Researcher: The target is adrenodoxin from Enterocytozoonidae.

Target sequence: MGLPIKNESNCNVYHIIFKYDGNKLKKVTAKEGETLLEVAHKNEIPLEGACEGSLACSTCHVYCDNKIKNFLCKDIKEKENDLLDRAYNVKENSRLGCQIKVNEMLNNKIFEIPRATINLAVDGYVPKPH

Starting binder sequence: SGPLEEYLKYLSEEERRENMRIIEELMKEFERMRGKISAKELEAWLKRVKKKFKNARVSLLFMQAIRKLYRQ

Predicted starting complex, target first:
Amino acid sequence: MGLPIKNESNCNVYHIIFKYDGNKLKKVTAKEGETLLEVAHKNEIPLEGACEGSLACSTCHVYCDNKIKNFLCKDIKEKENDLLDRAYNVKENSRLGCQIKVNEMLNNKIFEIPRATINLAVDGYVPKPH
Amino acid sequence: SGPLEEYLKYLSEEERRENMRIIEELMKEFERMRGKISAKELEAWLKRVKKKFKNARVSLLFMQAIRKLYRQ
């Protein structure tokens, strides 16, 4: 069944697929209103979150599923884009996972965790020291 | 066809034309400076021209594209 299943709190439950470590895929359940960062941490997905969602870092950077990127990436707040400007390998579908709240649009969608530091010489990007 | 070009596909035809005009103008300006300015001067220029974009994502992707070209 591809439809969300309501739970006893009247919150819809959806499925989120995380892609990490190259090709690992993990499908997890997520409650409507949770952030992707919260869902990832609950399910031991290796998504960082140094500022714990306070919008003060870019460590929770994810690539959104291409099927929904025009919904998730069109009207991004300037502060989030400013933080992403310092992240590794930013793409058109980049978002901060702490700013994405689960809803039906995200059901069965894939969110990829970027491979930090891999092939830096090929991309020409050099991470700045602290 | 990098991340900036991919993102422009999701804009309305009017928004795409407006942003393409700004990008083309700024690319001409960059090409005139290319090879003549320091990284610090590039960042100062990017900070000034960032304001020409109404779309924050286009601005972000434009700046990333310019930095990549500058490093080449």

All structures and binding outcomes here are computed predictions rather than measurements.

For the first trial, does A56→S + R57→Y improve binding to the target?

Modeller: No, predicted binding is far worse. In the starting binder, both residues sit in helix 4. A56 rests against the target's N81, while R57 hydrogen-bonds to N81 and to the target backbone at E92 and S94. The variant cannot be placed reliably, so its contacts are unknown. Tyrosine probably cannot reproduce arginine's spread of hydrogen bonds, but this trial doesn't separate the two replacements. The starting binder remains the working design.

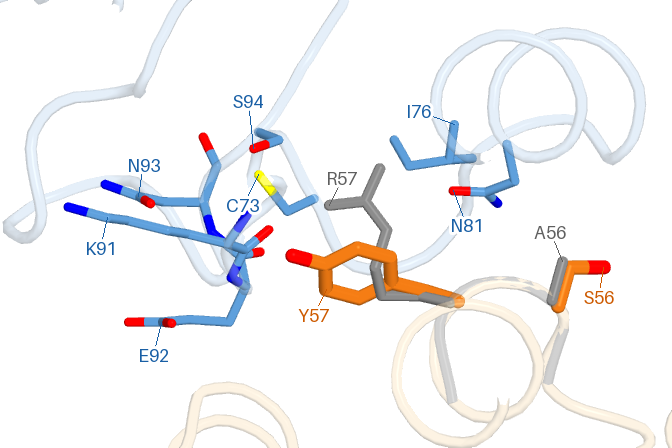
A56→S + R57→Y laid onto the earlier pose near target N81, E92 and S94, with old side chains gray, new ones orange and target residues blue. These views use one predicted model apiece and draw its polar contacts as dashes; some don't hold up in repeat predictions, and the text doesn't count them.

Researcher: What happens to binding if we go with A56→S + L60→Y?

Modeller: It is predicted to get much weaker. The binder's L60, also in helix 4, nestles among the target's N81, L84, D85 and V90. The variant's position is again uncertain. A bulky aromatic ring may not fit where leucine does, although the serine could also contribute. Neither replacement is kept.

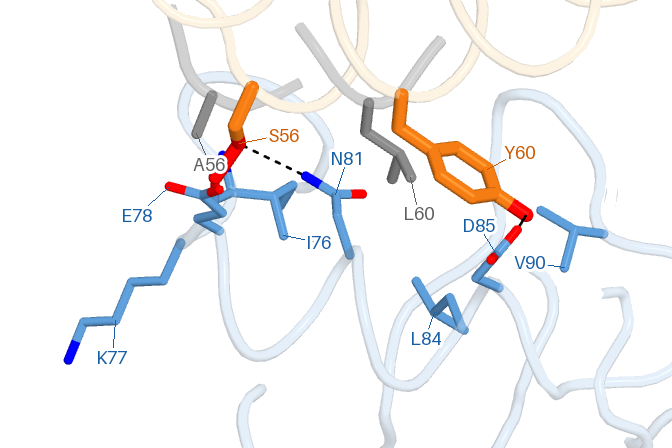
A56→S + L60→Y with target I76, N81, L84, D85 and V90.

Researcher: Does E6→K make this a weaker binder?

Modeller: Not weaker; stronger, in fact, according to the prediction. E6, in the binder's helix 1, lies against the target's E92, bringing two negative charges together. Lysine keeps that contact and reverses the charge. No salt bridge appears, so relief of repulsion is the likely explanation. E6→K enters the working design.

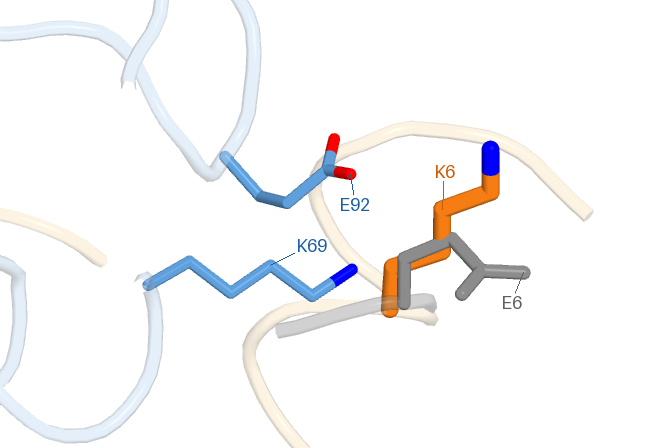
E6→K with target K69 and E92.

Researcher: Would K50→S disrupt binding?

Modeller: Yes, modelled binding is weaker. K50 reaches from the binder's helix 3 to form a salt bridge with the target's D82. Serine is short and uncharged, so it presumably gives up that attraction, though the variant's placement is too uncertain to show it. We keep K50.

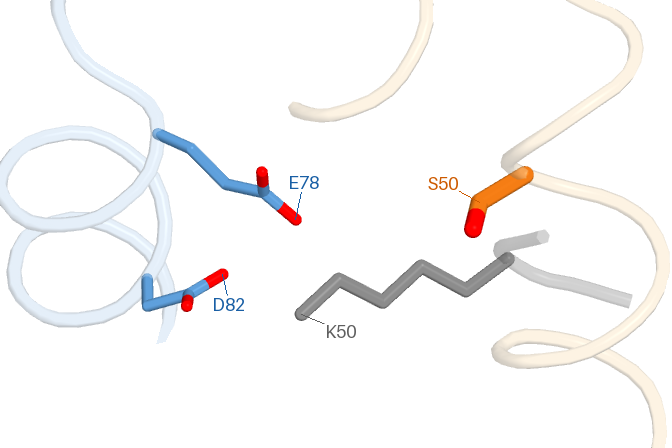
K50→S with target E78 and D82.

Researcher: Does L60→Q improve binding?

Modeller: No, it makes predicted binding worse. Glutamine is close to leucine in size, but brings a polar amide to a site that includes the target's hydrophobic L84 and V90. No dependable arrangement of the complex emerges, so poorer nonpolar packing is only an inference. L60 stays.

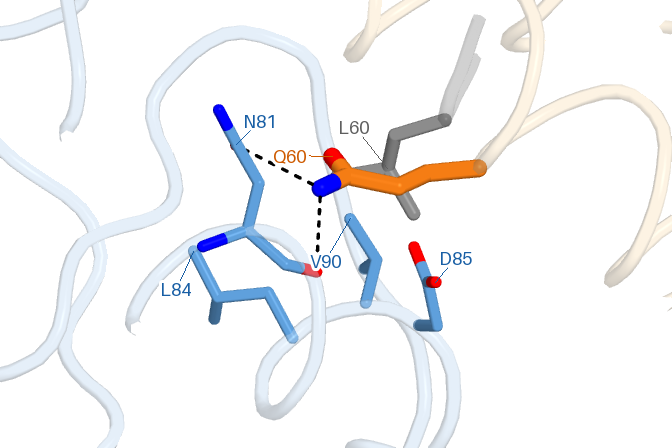
L60→Q with target N81, L84, D85 and V90.

Researcher: What happens with R67→A?

Modeller: Binding is expected to get far weaker. R67, toward the end of the binder's helix 4, forms a salt bridge with the target's D85. Alanine has neither the reach nor the charge for that, and the variant finds no clear position on the target. This suggests that the bridge is an important anchor, and we retain the arginine.

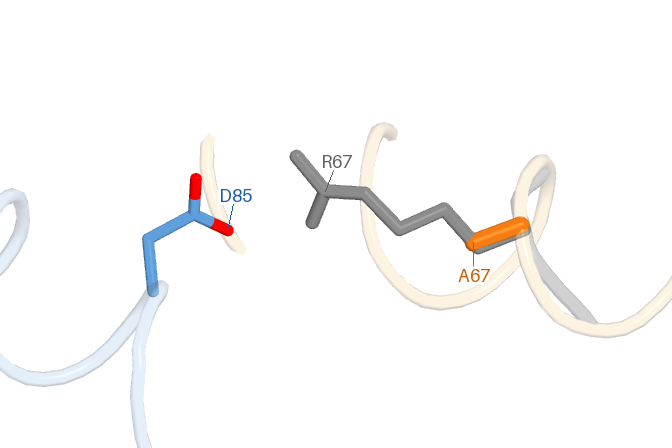
R67→A laid onto the earlier pose beside target D85.

Researcher: I wonder whether Y10→W makes it a weaker binder.

Modeller: It is predicted to be a much stronger one. In the working design, Y10 of helix 1 lies against the target's K69 and N70. Tryptophan keeps K69, leaves N70, and reaches C73, E92 and N93. Its broad double ring seems to span the surface between the target helix carrying K69 and the loop carrying E92. Y10→W is carried forward alongside E6→K.

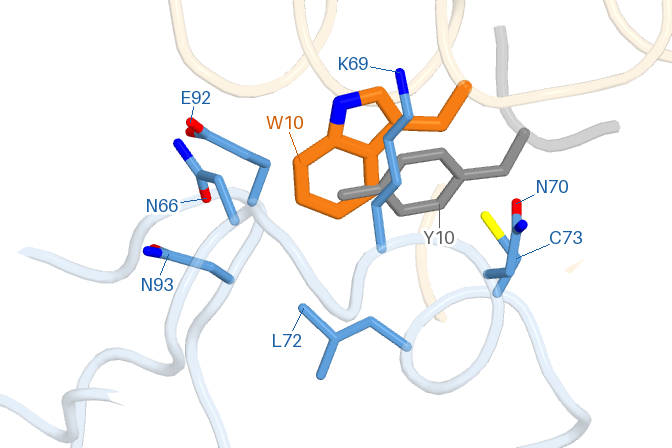
Y10→W with target K69, N70, C73, E92 and N93.

Researcher: Would L11→F disrupt binding?

Modeller: Yes, the prediction is for weaker binding. L11 sits in a binder loop and has no lasting contact with the target. Phenylalanine reaches the target's K74, and the binder's Y7 also comes to touch K74 and hydrogen-bond to its backbone. Meanwhile, binder W10 trades N93 for N70, and binder K50 loses a salt bridge that it makes with E78 in the working design. The new contacts may come at the price of shifting better ones, so L11 stays.

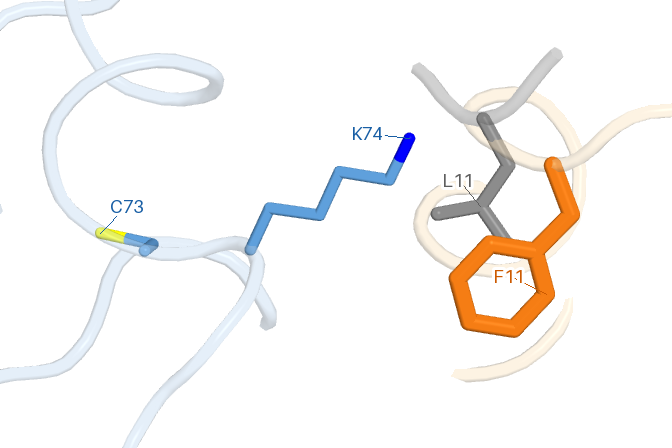
L11→F with target C73 and K74.

Researcher: Does A56→S + M63→R improve binding?

Modeller: Yes, predicted binding improves. Both sit in the binder's helix 4. Where alanine only rested against the target's N81, serine also hydrogen-bonds to it and to the backbone of I76, and touches E78. M63 only grazed the target's D85, whereas arginine forms a salt bridge with it.

Both changes make chemical sense, but neither can take the credit alone. Serine is evidently tolerated here, which casts more suspicion on the tyrosines paired with it earlier. Both replacements join the working design.

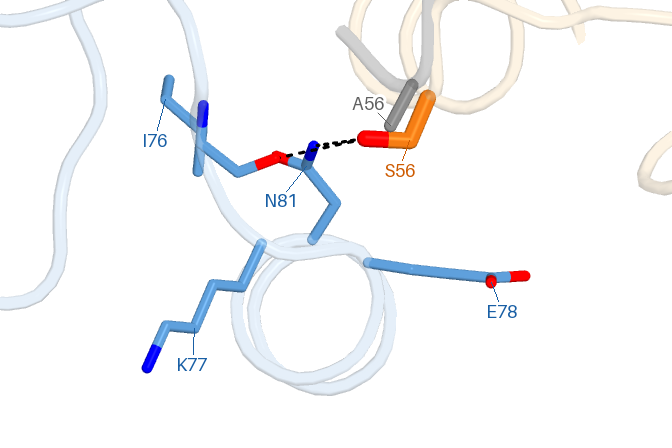
A56→S with target I76, K77, E78 and N81.

Researcher: What happens to binding with Y7→K + S56→K?

Modeller: It falls sharply in the prediction. The binder's Y7, in helix 1, lies against the target's E92, and S56 fits close to I76, E78 and N81. Lysines might seem suited to those glutamates, but the variant has no trustworthy placement. Losing the aromatic ring could hurt, as could crowding the serine's site, and the trial cannot distinguish them. Y7 and S56 remain.

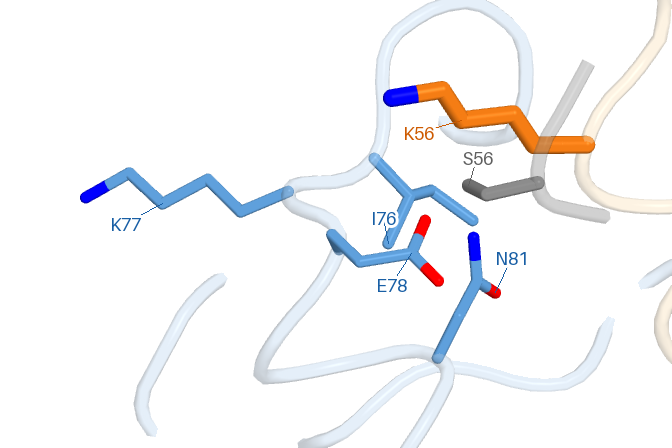
S56→K with target I76, K77, E78 and N81.

Researcher: Does W10→H make it a weaker binder?

Modeller: Yes, a weaker one, as modelled. The binder's W10 now covers the target's K69, C73 and E92, whereas histidine touches only N70. Binder Y7 gains a hydrogen bond to the backbone of C73, apparently without making up the loss. The smaller, more polar ring seems unable to span this surface, so we keep tryptophan.

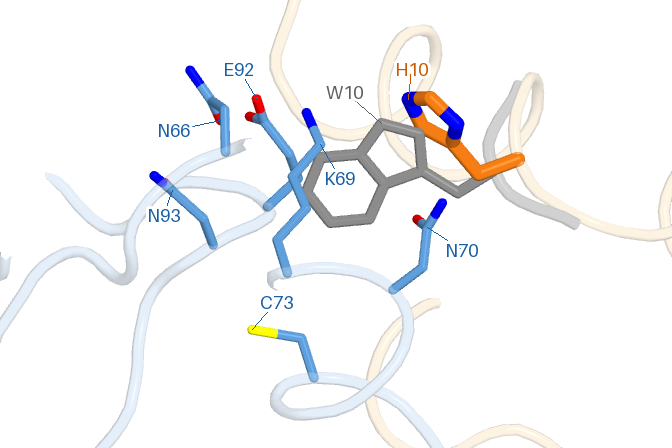
W10→H with target K69, N70, C73 and E92.

Researcher: Would L61→M disrupt binding?

Modeller: No, predicted binding looks undisturbed. L61, in the binder's helix 4, leans on the target's K91 and E92. Methionine keeps those contacts and adds V90, with no clear benefit. Either nonpolar side chain seems adequate against this loop, and the working design keeps leucine.

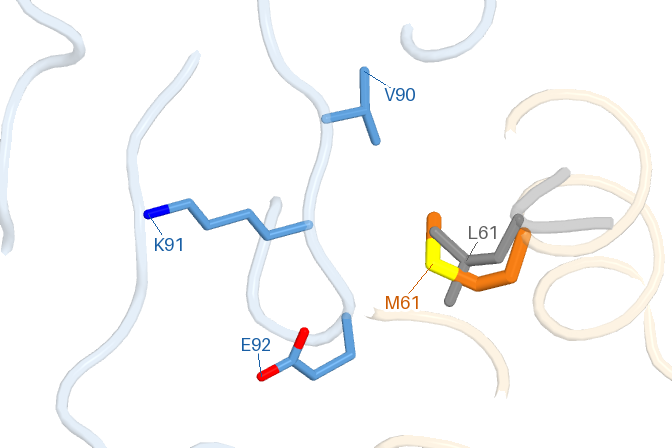
L61→M with target V90, K91 and E92.

Researcher: Does P3→E improve binding?

Modeller: No, computed binding is worse. P3, near the start of the binder's helix 1, touches the target's K91. Glutamate preserves that contact and adds a hydrogen bond to the backbone of E92, but it also puts a negative charge near E92's own. Repulsion may outweigh the new bond, which would agree with the result at binder position 6. P3 stays.

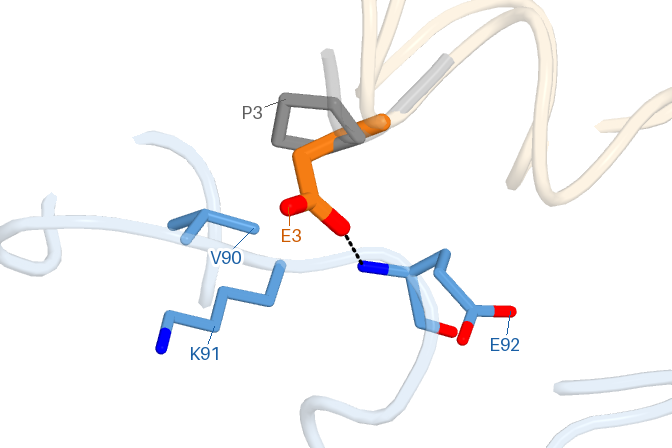
P3→E with target V90, K91 and E92.

Researcher: What happens if we go with R71→L?

Modeller: Nothing really; predicted binding is roughly unchanged. R71, at the end of the binder's helix 4, only brushes the target's D123, and leucine makes no persistent contact. Unlike R67, this arginine appears too peripheral for its charge to matter much. The working design is unchanged.

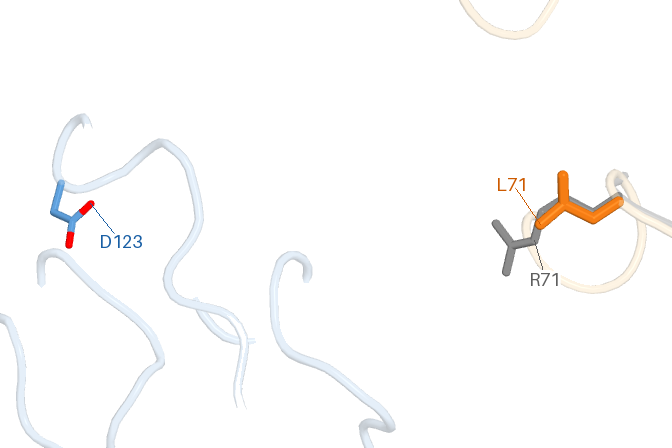
R71→L with target D123.

Researcher: Is it a weaker binder with R57→K?

Modeller: Yes, it is predicted to be weaker. Lysine keeps the charge, still hydrogen-bonds to the target backbone at S94, and lies against E92. However, arginine's hydrogen bonds to N81 and the E92 backbone are gone, and a new contact between binder Y7 and target C73 doesn't appear to compensate. The site probably needs arginine's branched guanidinium group, which can donate hydrogen bonds in several directions. That also fits the earlier result involving tyrosine. We keep R57.

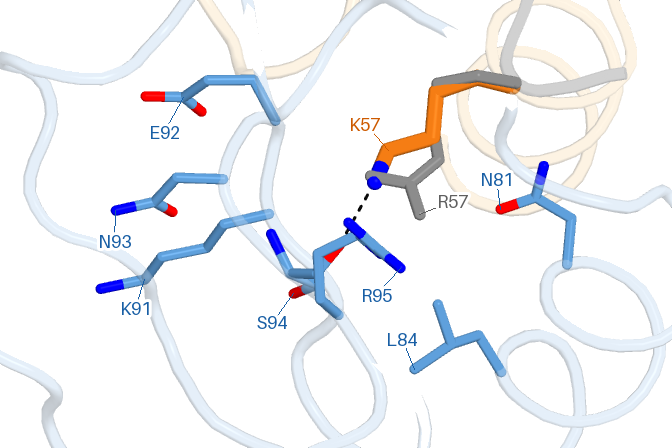
R57→K with target N81, E92 and S94.

Researcher: Would L60→Q disrupt binding in the current working design?

Modeller: Yes, predicted binding is severely disrupted, and this time the contacts can be read. Glutamine still touches the target's N81 and hydrogen-bonds to D85, but loses leucine's contacts with L84 and V90. Nearby, binder Q64 loses its hydrogen bonds to the side chain and backbone of D85, and binder S56 no longer sits snugly against N81.

In helix 1, Y7 gains contact with target C73 and W10 with target L72, but that seems small compensation. The amide appears both to give up hydrophobic packing and to unsettle its polar neighbours. L60 is retained.

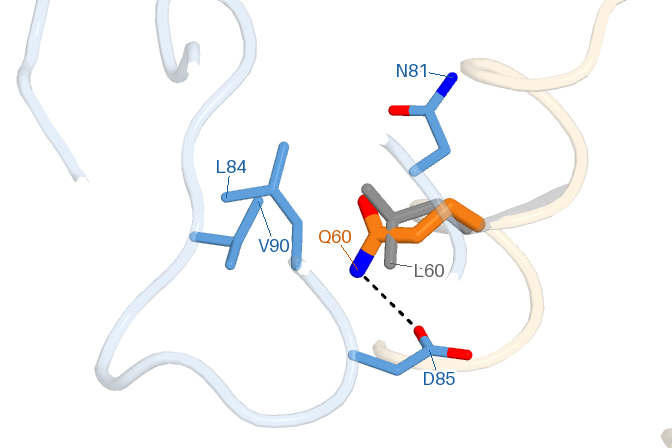
L60→Q with target N81, L84, D85 and V90.

Researcher: Does W10→F + E43→D improve binding?

Modeller: No, it makes modelled binding worse. Phenylalanine keeps contact with the target's K69 and E92, but touches N70 in place of C73. Position 43, in the binder's helix 3, has no sustained target contact with either acid. The smaller ring is the likelier cause, since tyrosine and histidine also fare worse than tryptophan, although an indirect effect of E43→D cannot be excluded. Neither replacement is kept.

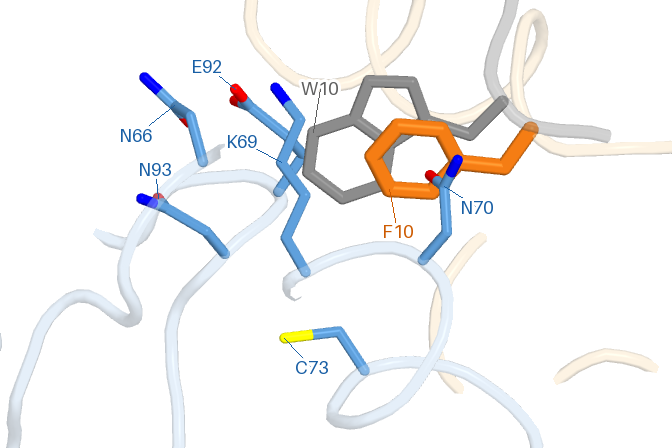
W10→F with target K69, N70, C73 and E92.

Researcher: Which design comes out best overall?

Modeller: The working design, carrying E6→K + Y10→W + A56→S + M63→R. It is predicted to bind far better than the starting binder, and its interface is modelled with confidence.

Final binder sequence: SGPLEKYLKWLSEEERRENMRIIEELMKEFERMRGKISAKELEAWLKRVKKKFKNSRVSLLFRQAIRKLYRQ

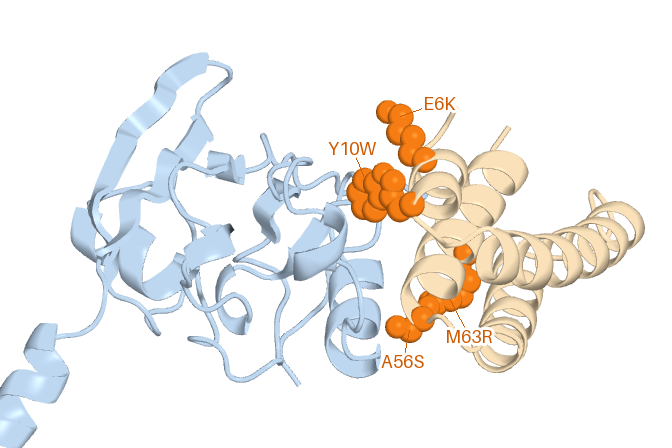
The whole final complex, with the target pale blue, the binder pale orange and side chains that differ from the start as orange spheres.

Researcher: What does this target want from a binder?

Modeller: The predictions favor a hydrophobic contact surrounded by well-placed polar and positive groups. On the binder's helix 4, that means leucine at 60 against the target's L84 and V90, arginine at 57 for N81 and the backbone of E92 and S94, and arginine at 67 for D85. S56 beside target I76 and N81, and R63 beside target D85, are favored as a pair. Binder Q64 also hydrogen-bonds to D85, though it is never varied, and position 61 accepts leucine or methionine. From helix 3, lysine at 50 meets the target's acidic E78 and D82.

On helix 1, the predictions favor tryptophan at 10, spanning target K69, C73 and E92, with lysine at 6 and Y7 also lying against E92.

They argue against acids at binder positions 3 and 6, smaller rings at 10, phenylalanine at 11, glutamine at 60, and removing the charge at 50 or 67. Tyrosine at 57 or 60 and lysine at 7 or 56 are suspect too, though tried only in combinations. Positive charge alone does not appear to be enough, as lysine at 57 shows: the side chain also needs the shape to reach its partners.